Side-chain recognition between a minibinder and a PadR family regulator

The target is a PadR family transcriptional regulator from Actinomycetes, and the binder is a helical protein of 91 residues. Every structure here is computed, and every statement about binding is inferred from those structures, with no measurement behind it.

Target sequence: MIAAEGSGGGDRQAQLLRGVLDMCLLALLDHEPAHGYELVRRLDAAGLAGVGYGTVYPLLTRLRRLGLVTDAVQESPSGPPRKVYALSTEGSRRLAAWKQQWRTFADTVDAAITDAPTTGR

Starting binder sequence: MRREEILERLARSFERRARRHGGHRGEDLRDAAFFAREALELAERLERASEEERERLEKRIVDDAFIAYNVAGGSYNPDRNRERARELLRR

A model of the two together, with the target as the first chain:
Amino acid sequence: MIAAEGSGGGDRQAQLLRGVLDMCLLALLDHEPAHGYELVRRLDAAGLAGVGYGTVYPLLTRLRRLGLVTDAVQESPSGPPRKVYALSTEGSRRLAAWKQQWRTFADTVDAAITDAPTTGR
Amino acid sequence: MRREEILERLARSFERRARRHGGHRGEDLRDAAFFAREALELAERLERASEEERERLEKRIVDDAFIAYNVAGGSYNPDRNRERARELLRR
Repeated sequence: MIAAEGSGGGDRQAQLLRGVLDMCLLALLDHEPAHGYELVRRLDAAGLAGVGYGTVYPLLTRLRRLGLVTDAVQESPSGPPRKVYALSTEGSRRLAAWKQQWRTFADTVDAAITDAPTTGR
Repeated sequence: MRREEILERLARSFERRARRHGGHRGEDLRDAAFFAREALELAERLERASEEERERLEKRIVDDAFIAYNVAGGSYNPDRNRERARELLRR
């Protein structure tokens, strides 16, 4: 469960973001392991702005507890260690499945909201 | 009290509490301590930061401190925890 500031208006957008955000985080980690703050920066650059680390960190924790992400402490020569997140083997398999499910789901929704069948999609 | 001293006290408090808990609560407290110590290191770098680095470091300090406050106390009062984190920059 993503920790939220509260409940109320705007919950639909938050729910949609949560459903997309976990797949996006796995995809970013598939590209390369990253610190949590780096993931926030990459989301912003990809156009998913407004997602702070306070939102991303609980999701990373959930993904880790599901076995889809690992975290490892990276030693620092001059300060405290840093937490690096990486995609697990199961996370890789799940990401591939989630991307396919997303494509199918998005096509289905598009068809439903246009009322018109498309060419076999 | 200076931000570095505040952050060090938080980290030590979370580390002590983490030793008394198992399971997910202990994990959360270890994570809170981890983020408080990361914020501390960033705060120490802030004193020597160039103008170009300063805004980036400040944002990271606030994010890490917010996570630490929020994880250790739960999400009971996230608006207050965010303000506490921002207040560190005024130290």

The site on the target combines helical residues (Y37, Y53, G54, Y57, R64, R65), strand residues (D71, V73, R82, K83, Y85) and the loop prolines P80 and P81. The binder meets this aromatic and largely basic surface with its second and third helices. Each variant is built from, and compared with, the best design so far, called the incumbent.

The first substitution is D63T, in helix 3, where the aspartate rests against target Y53. According to the structural model, it increases binding, and the variant becomes the incumbent. Threonine reaches both Y53 and Y37 of the target, while binder H24 gains a backbone hydrogen bond to target R65 and binder F35 meets target K83. A small, uncharged side chain probably sits more comfortably between aromatic rings than a carboxylate does.

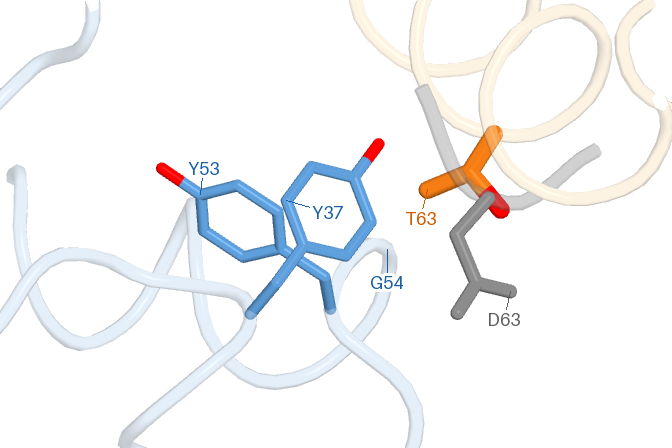
D63T beside target Y37, Y53 and G54, with the old side chain gray, the new one orange and target residues blue. In every panel, a dashed line is a polar contact in that particular model; the text follows the consensus of the predictions, so the two can differ.

R60W replaces a helix 3 arginine that lies against target Y37, near the like charge of target R82. It appears highly detrimental to predicted binding and is discarded. No reliable pose emerges, so any relief of charge repulsion is evidently not enough in this background.

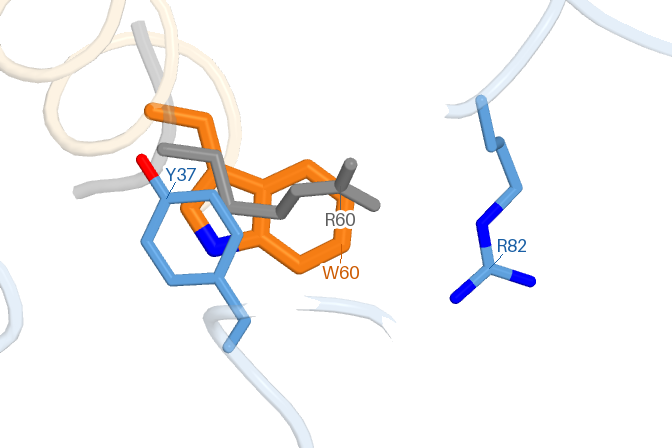
R60W with target Y37 and R82.

I67V shortens a helix 3 residue that fits against target Y53, G54 and Y57. The mutant should bind far less avidly than the incumbent, and the model cannot place it with confidence. The missing methyl group probably helps fill the space beside the target's glycine.

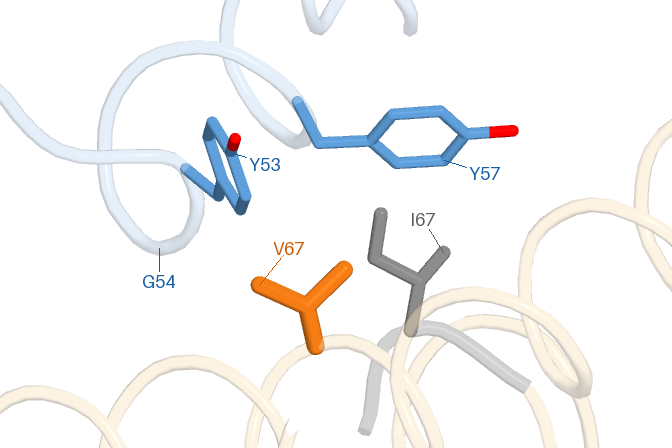
I67V with target Y53, G54 and Y57.

F34G and E38I are made together in helix 2, where F34 covers target V73, P81, R82 and K83, and E38 touches target P80. Predicted affinity turns out much lower, with no dependable pose. Losing the ring and putting glycine in a helix are plausible costs, but the two substitutions cannot be separated.

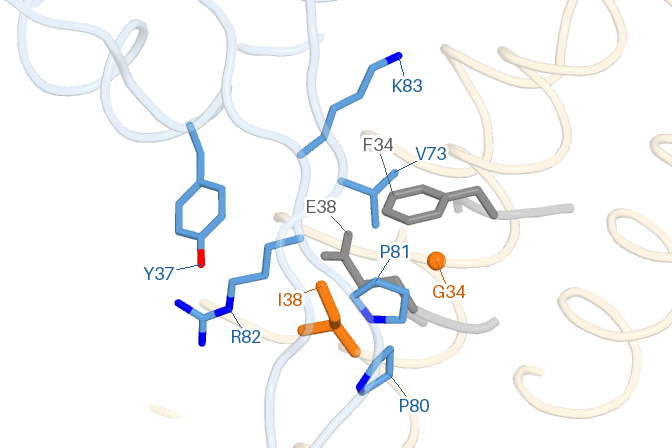
F34G and E38I with target Y37, V73, P80, P81, R82 and K83.

The next change is V71F, at a helix 3 valine that leans on target Y57. The modelled hold on the target is far looser, and the binder's position becomes uncertain. There may be too little room for a phenyl ring.

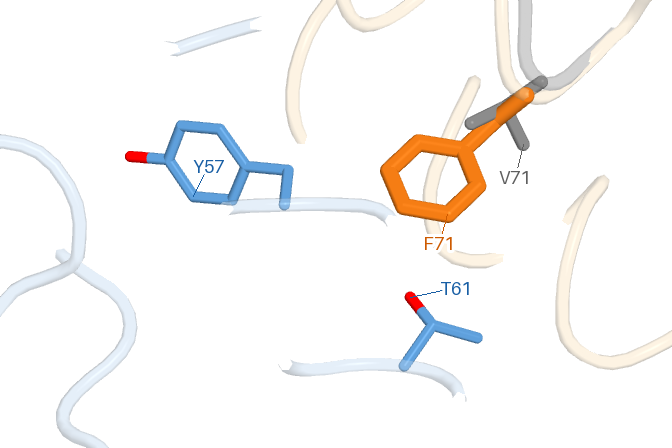
V71F with target Y57 and T61.

H24S removes a helix 2 histidine that lies along target R65 and hydrogen bonds to it. This makes predicted binding weaker. Serine only grazes the arginine, and is presumably too short to replace the ring.

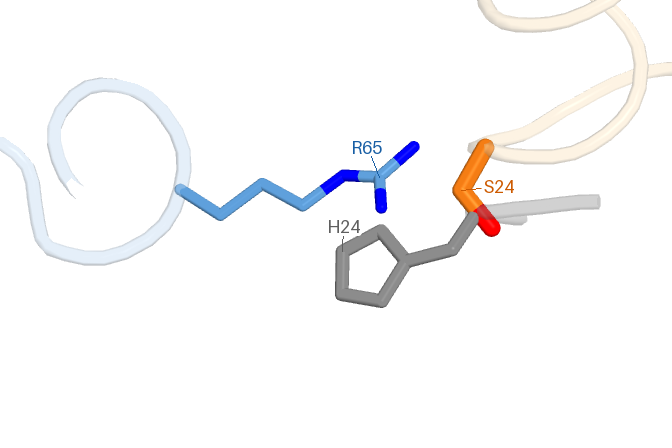
H24S with target R65.

V71M offers target Y57 a long, flexible side chain in place of valine. According to the model, it decreases binding. Methionine still touches the tyrosine, so the contacts alone do not explain the loss, though both larger replacements suggest a preference for something compact.

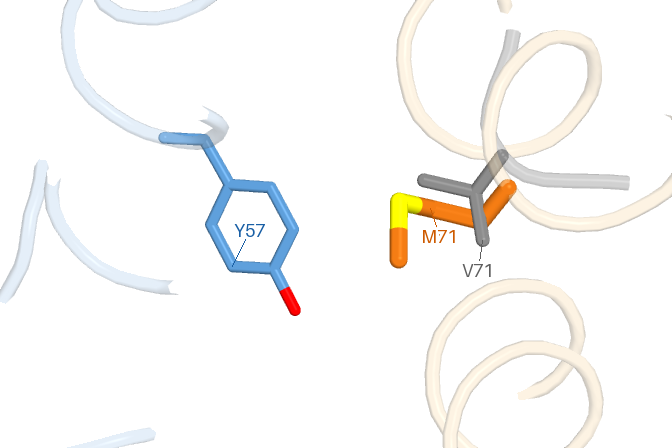
V71M with target Y57.

D31N is paired with T63L. In helix 2, D31 rests on target Y57, hydrogen bonds to it and forms a salt bridge with target K83; T63 touches target Y37 and Y53. The pair appears very detrimental to computed binding and yields no trustworthy pose. Either the lost charge or the added bulk could be responsible.

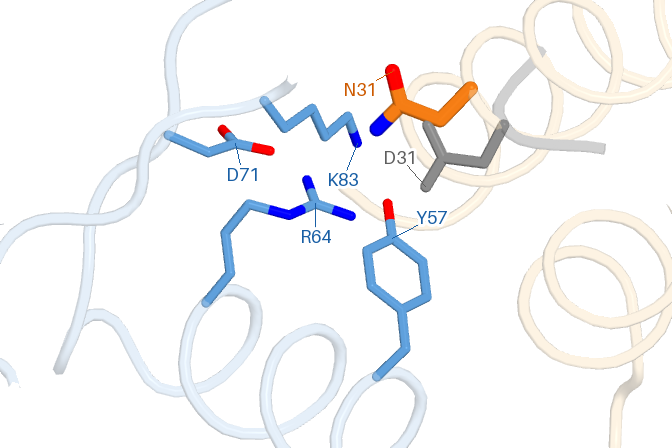
D31N with target Y57, R64, D71 and K83.

D31E keeps the charge that faces target Y57 and K83 but extends it by one methylene. The mutant is expected to bind much less avidly than the incumbent, and it finds no convincing placement. Charge alone seems insufficient: the carboxylate probably needs aspartate's reach to serve both partners.

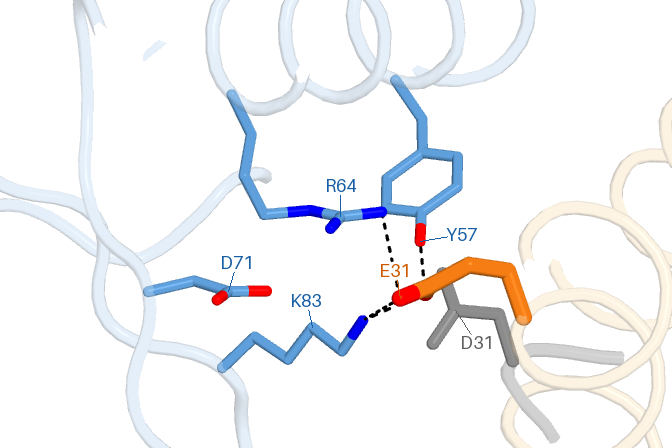
D31E with target Y57, R64, D71 and K83.

L42F enlarges a helix 2 leucine that contacts target P80. Computed affinity turns out higher, and this variant, carrying D63T and L42F, takes over as incumbent. The phenylalanine lies against target Y37 instead, and binder D64 joins it there. Binder F35, E38 and F66 lose their contacts with target K83, P80 and G54, respectively. Enclosing the tyrosine more fully apparently outweighs those losses.

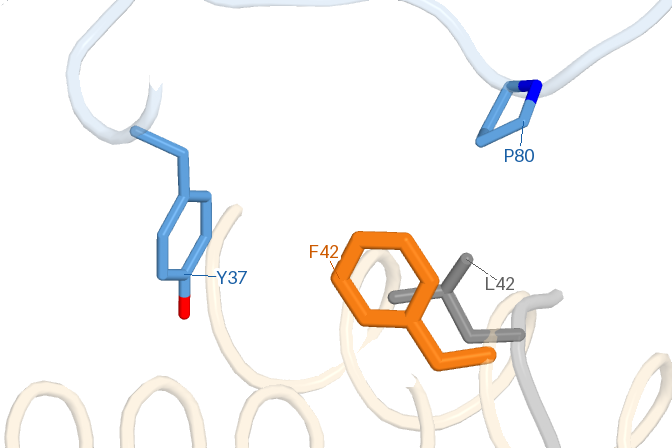
L42F with target Y37 and P80.

R60W is now combined with R82E. Binder R60 lies against target Y37 and shares a backbone hydrogen bond with it, while the binder's own R82, in helix 4, has no lasting contact with the target. The predicted hold is much looser, so the pair is dropped. With no reliable pose, the loss cannot be traced to a particular contact.

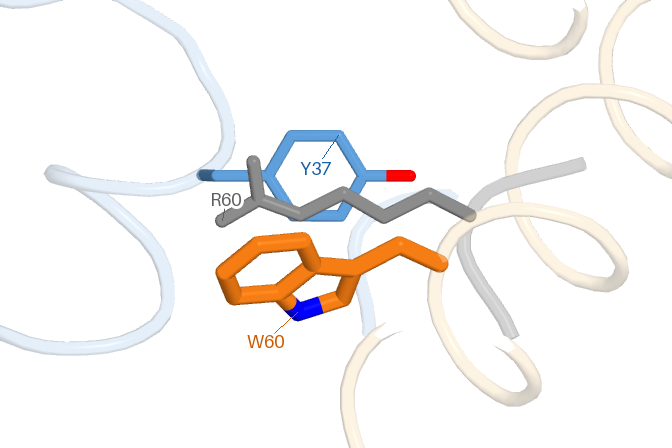
R60W with target Y37.

I67A and V71S trim the helix 3 residues that together cover target Y53, G54 and Y57. They make modelled binding far weaker and leave the pose unresolved. The likely cause is lost hydrophobic surface, although the share of each is unknown.

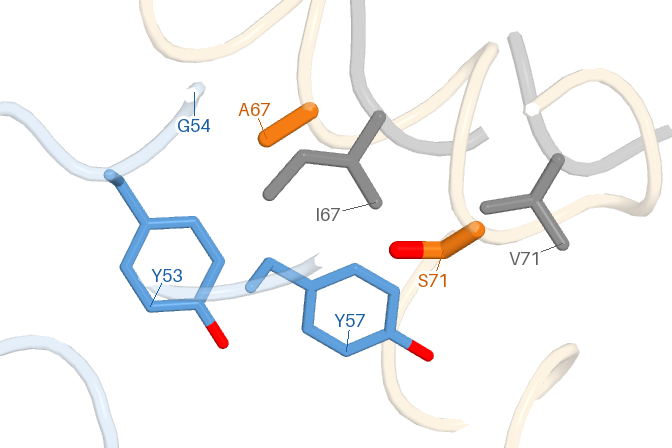
I67A and V71S with target Y53, G54 and Y57.

R60W is then made alone in the L42F incumbent, again replacing the arginine beside target Y37. According to the model, it sharply decreases binding. Tryptophan keeps both the packing and the backbone hydrogen bond. Binder T63 loses Y37, while binder E41 gains a salt bridge to target R82. These modest shifts do not account for so large a drop.

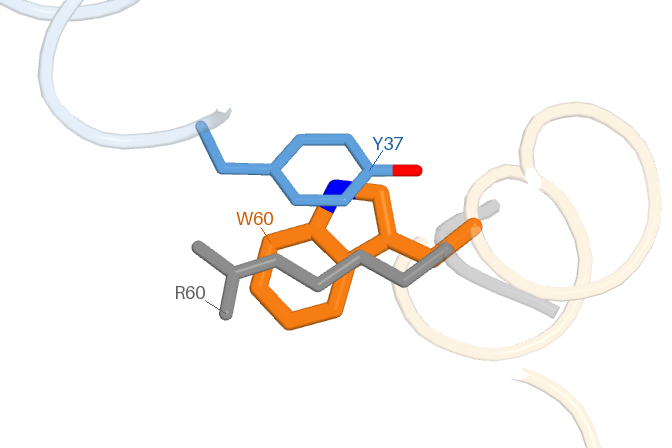
R60W with target Y37.

R82E by itself reverses the charge of the helix 4 arginine, which makes no persistent target contact. It appears detrimental to predicted binding and is not kept. The glutamate forms no stable contact either, so the interface offers no explanation.

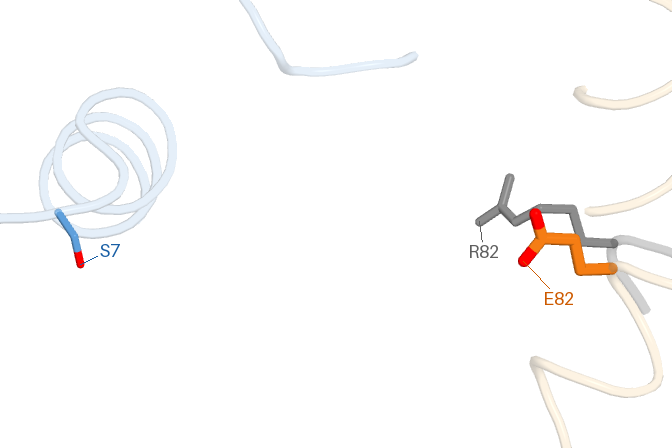
Binder R82E with target S7.

R60M and D64Y alter helix 3 residues that both touch and hydrogen bond to target Y37, R60 through a backbone bond. The mutant should bind far less avidly than the incumbent, and no credible pose is found. Disturbing the polar contacts around the tyrosine may be the cause, but neither substitution is isolated.

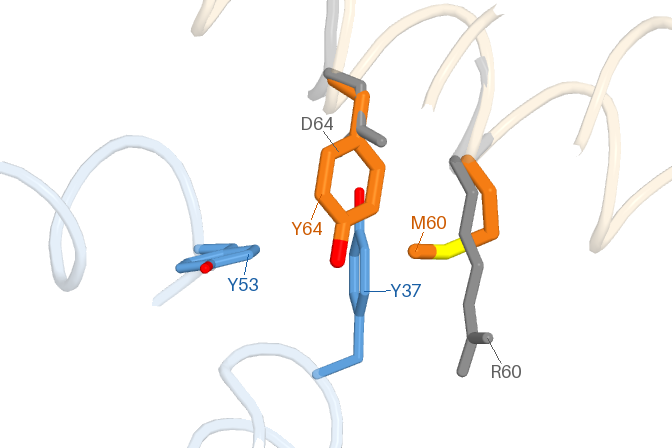
D64Y and R60M, laid onto the earlier design's pose, with target Y37 and Y53.

E27Q neutralizes a helix 2 glutamate that forms salt bridges with target R64 and R65. Predicted affinity turns out much lower. Glutamine touches and hydrogen bonds to R64 but lets go of R65. Because the two side chains are nearly the same shape, the negative charge is very likely what matters.

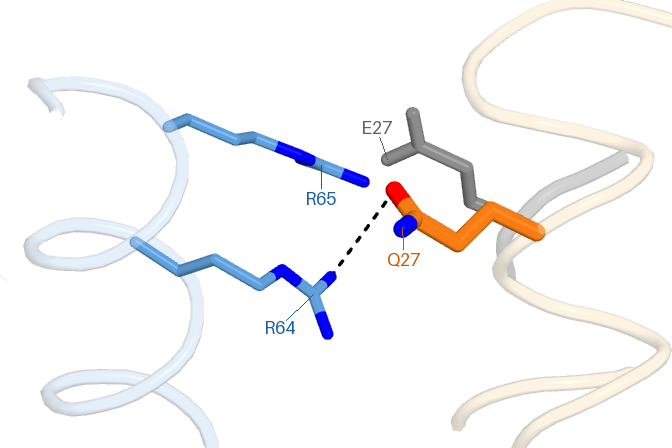
E27Q with target R64 and R65.

The next change joins F34Y, at the ring covering target V73, P81, R82 and K83, with R82E, at the binder position that lacks a regular partner. The modelled hold is tighter, and both substitutions enter the incumbent. Tyrosine gives up P81, keeps the other contacts and adds a hydrogen bond to the backbone of target K83; binder E82 remains unengaged. Since R82E alone is unfavorable, the new hydroxyl is the likelier source of the gain, although F34Y is not tested separately.

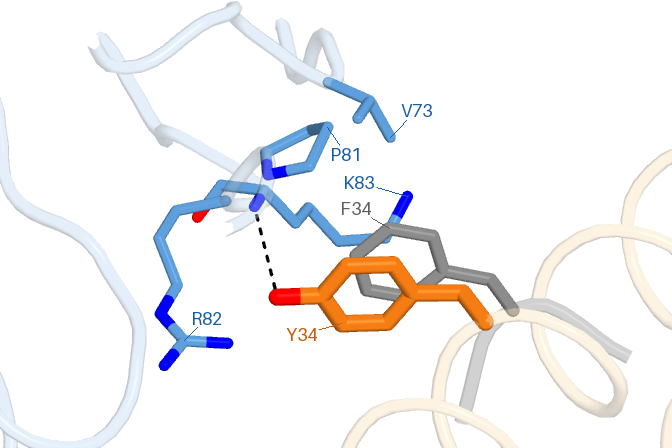
F34Y with target V73, P81, R82 and K83.

R60W is applied to this new incumbent, where the arginine retains its packing and backbone hydrogen bond with target Y37. It makes predicted binding essentially no different, and arginine stays. Tryptophan preserves both interactions, and binder E38 comes to rest against target R82. The cost of this substitution thus seems to depend on the surrounding sequence, in a way the contacts do not reveal.

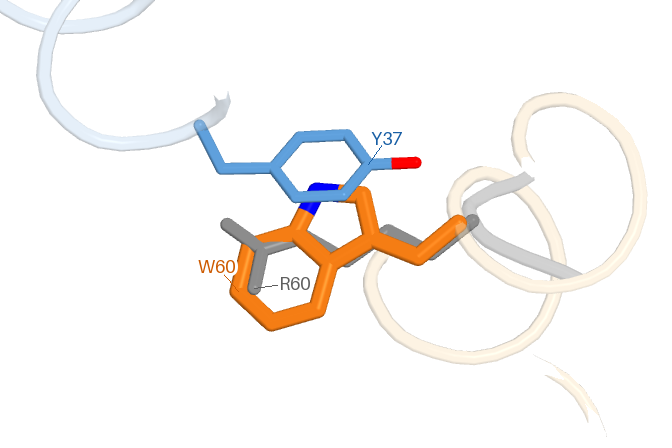
R60W with target Y37.

The best design overall carries F34Y, L42F, D63T and R82E. It is predicted to bind far better than the starting design, with a confidently modelled interface.

Final binder sequence: MRREEILERLARSFERRARRHGGHRGEDLRDAAYFAREALEFAERLERASEEERERLEKRIVTDAFIAYNVAGGSYNPDRNEERARELLRR

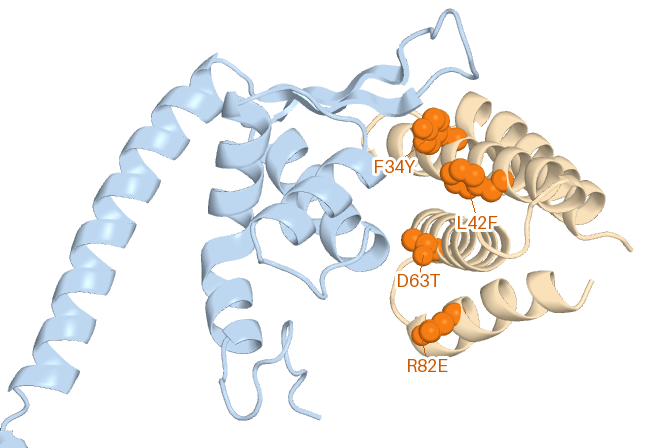
The final complex, with the target pale blue, the binder pale orange and side chains that differ from the start as orange spheres.

For this target, the predictions favor a binder that matches the basic residues with well-placed acids. Binder position 27 needs glutamate for target R64 and R65, supported by H24 and D28 at R65, and position 31 needs aspartate for target Y57 and K83. Binder E38 and E41 also pair with target R82 in the final model. Against the target's strands, binder position 34 is best served by an aromatic ring, probably tyrosine for its bond to the K83 backbone.

The target's tyrosines favor closely fitted packing: isoleucine at binder position 67 and valine at 71, alongside F35, over the Y53 to Y57 patch, and phenylalanine at 42 and threonine at 63, alongside R60 and D64, around Y37. The predictions argue against neutralizing position 27, lengthening 31, shrinking 24 or 67, or enlarging 71. Tryptophan at 60 is at best tolerated.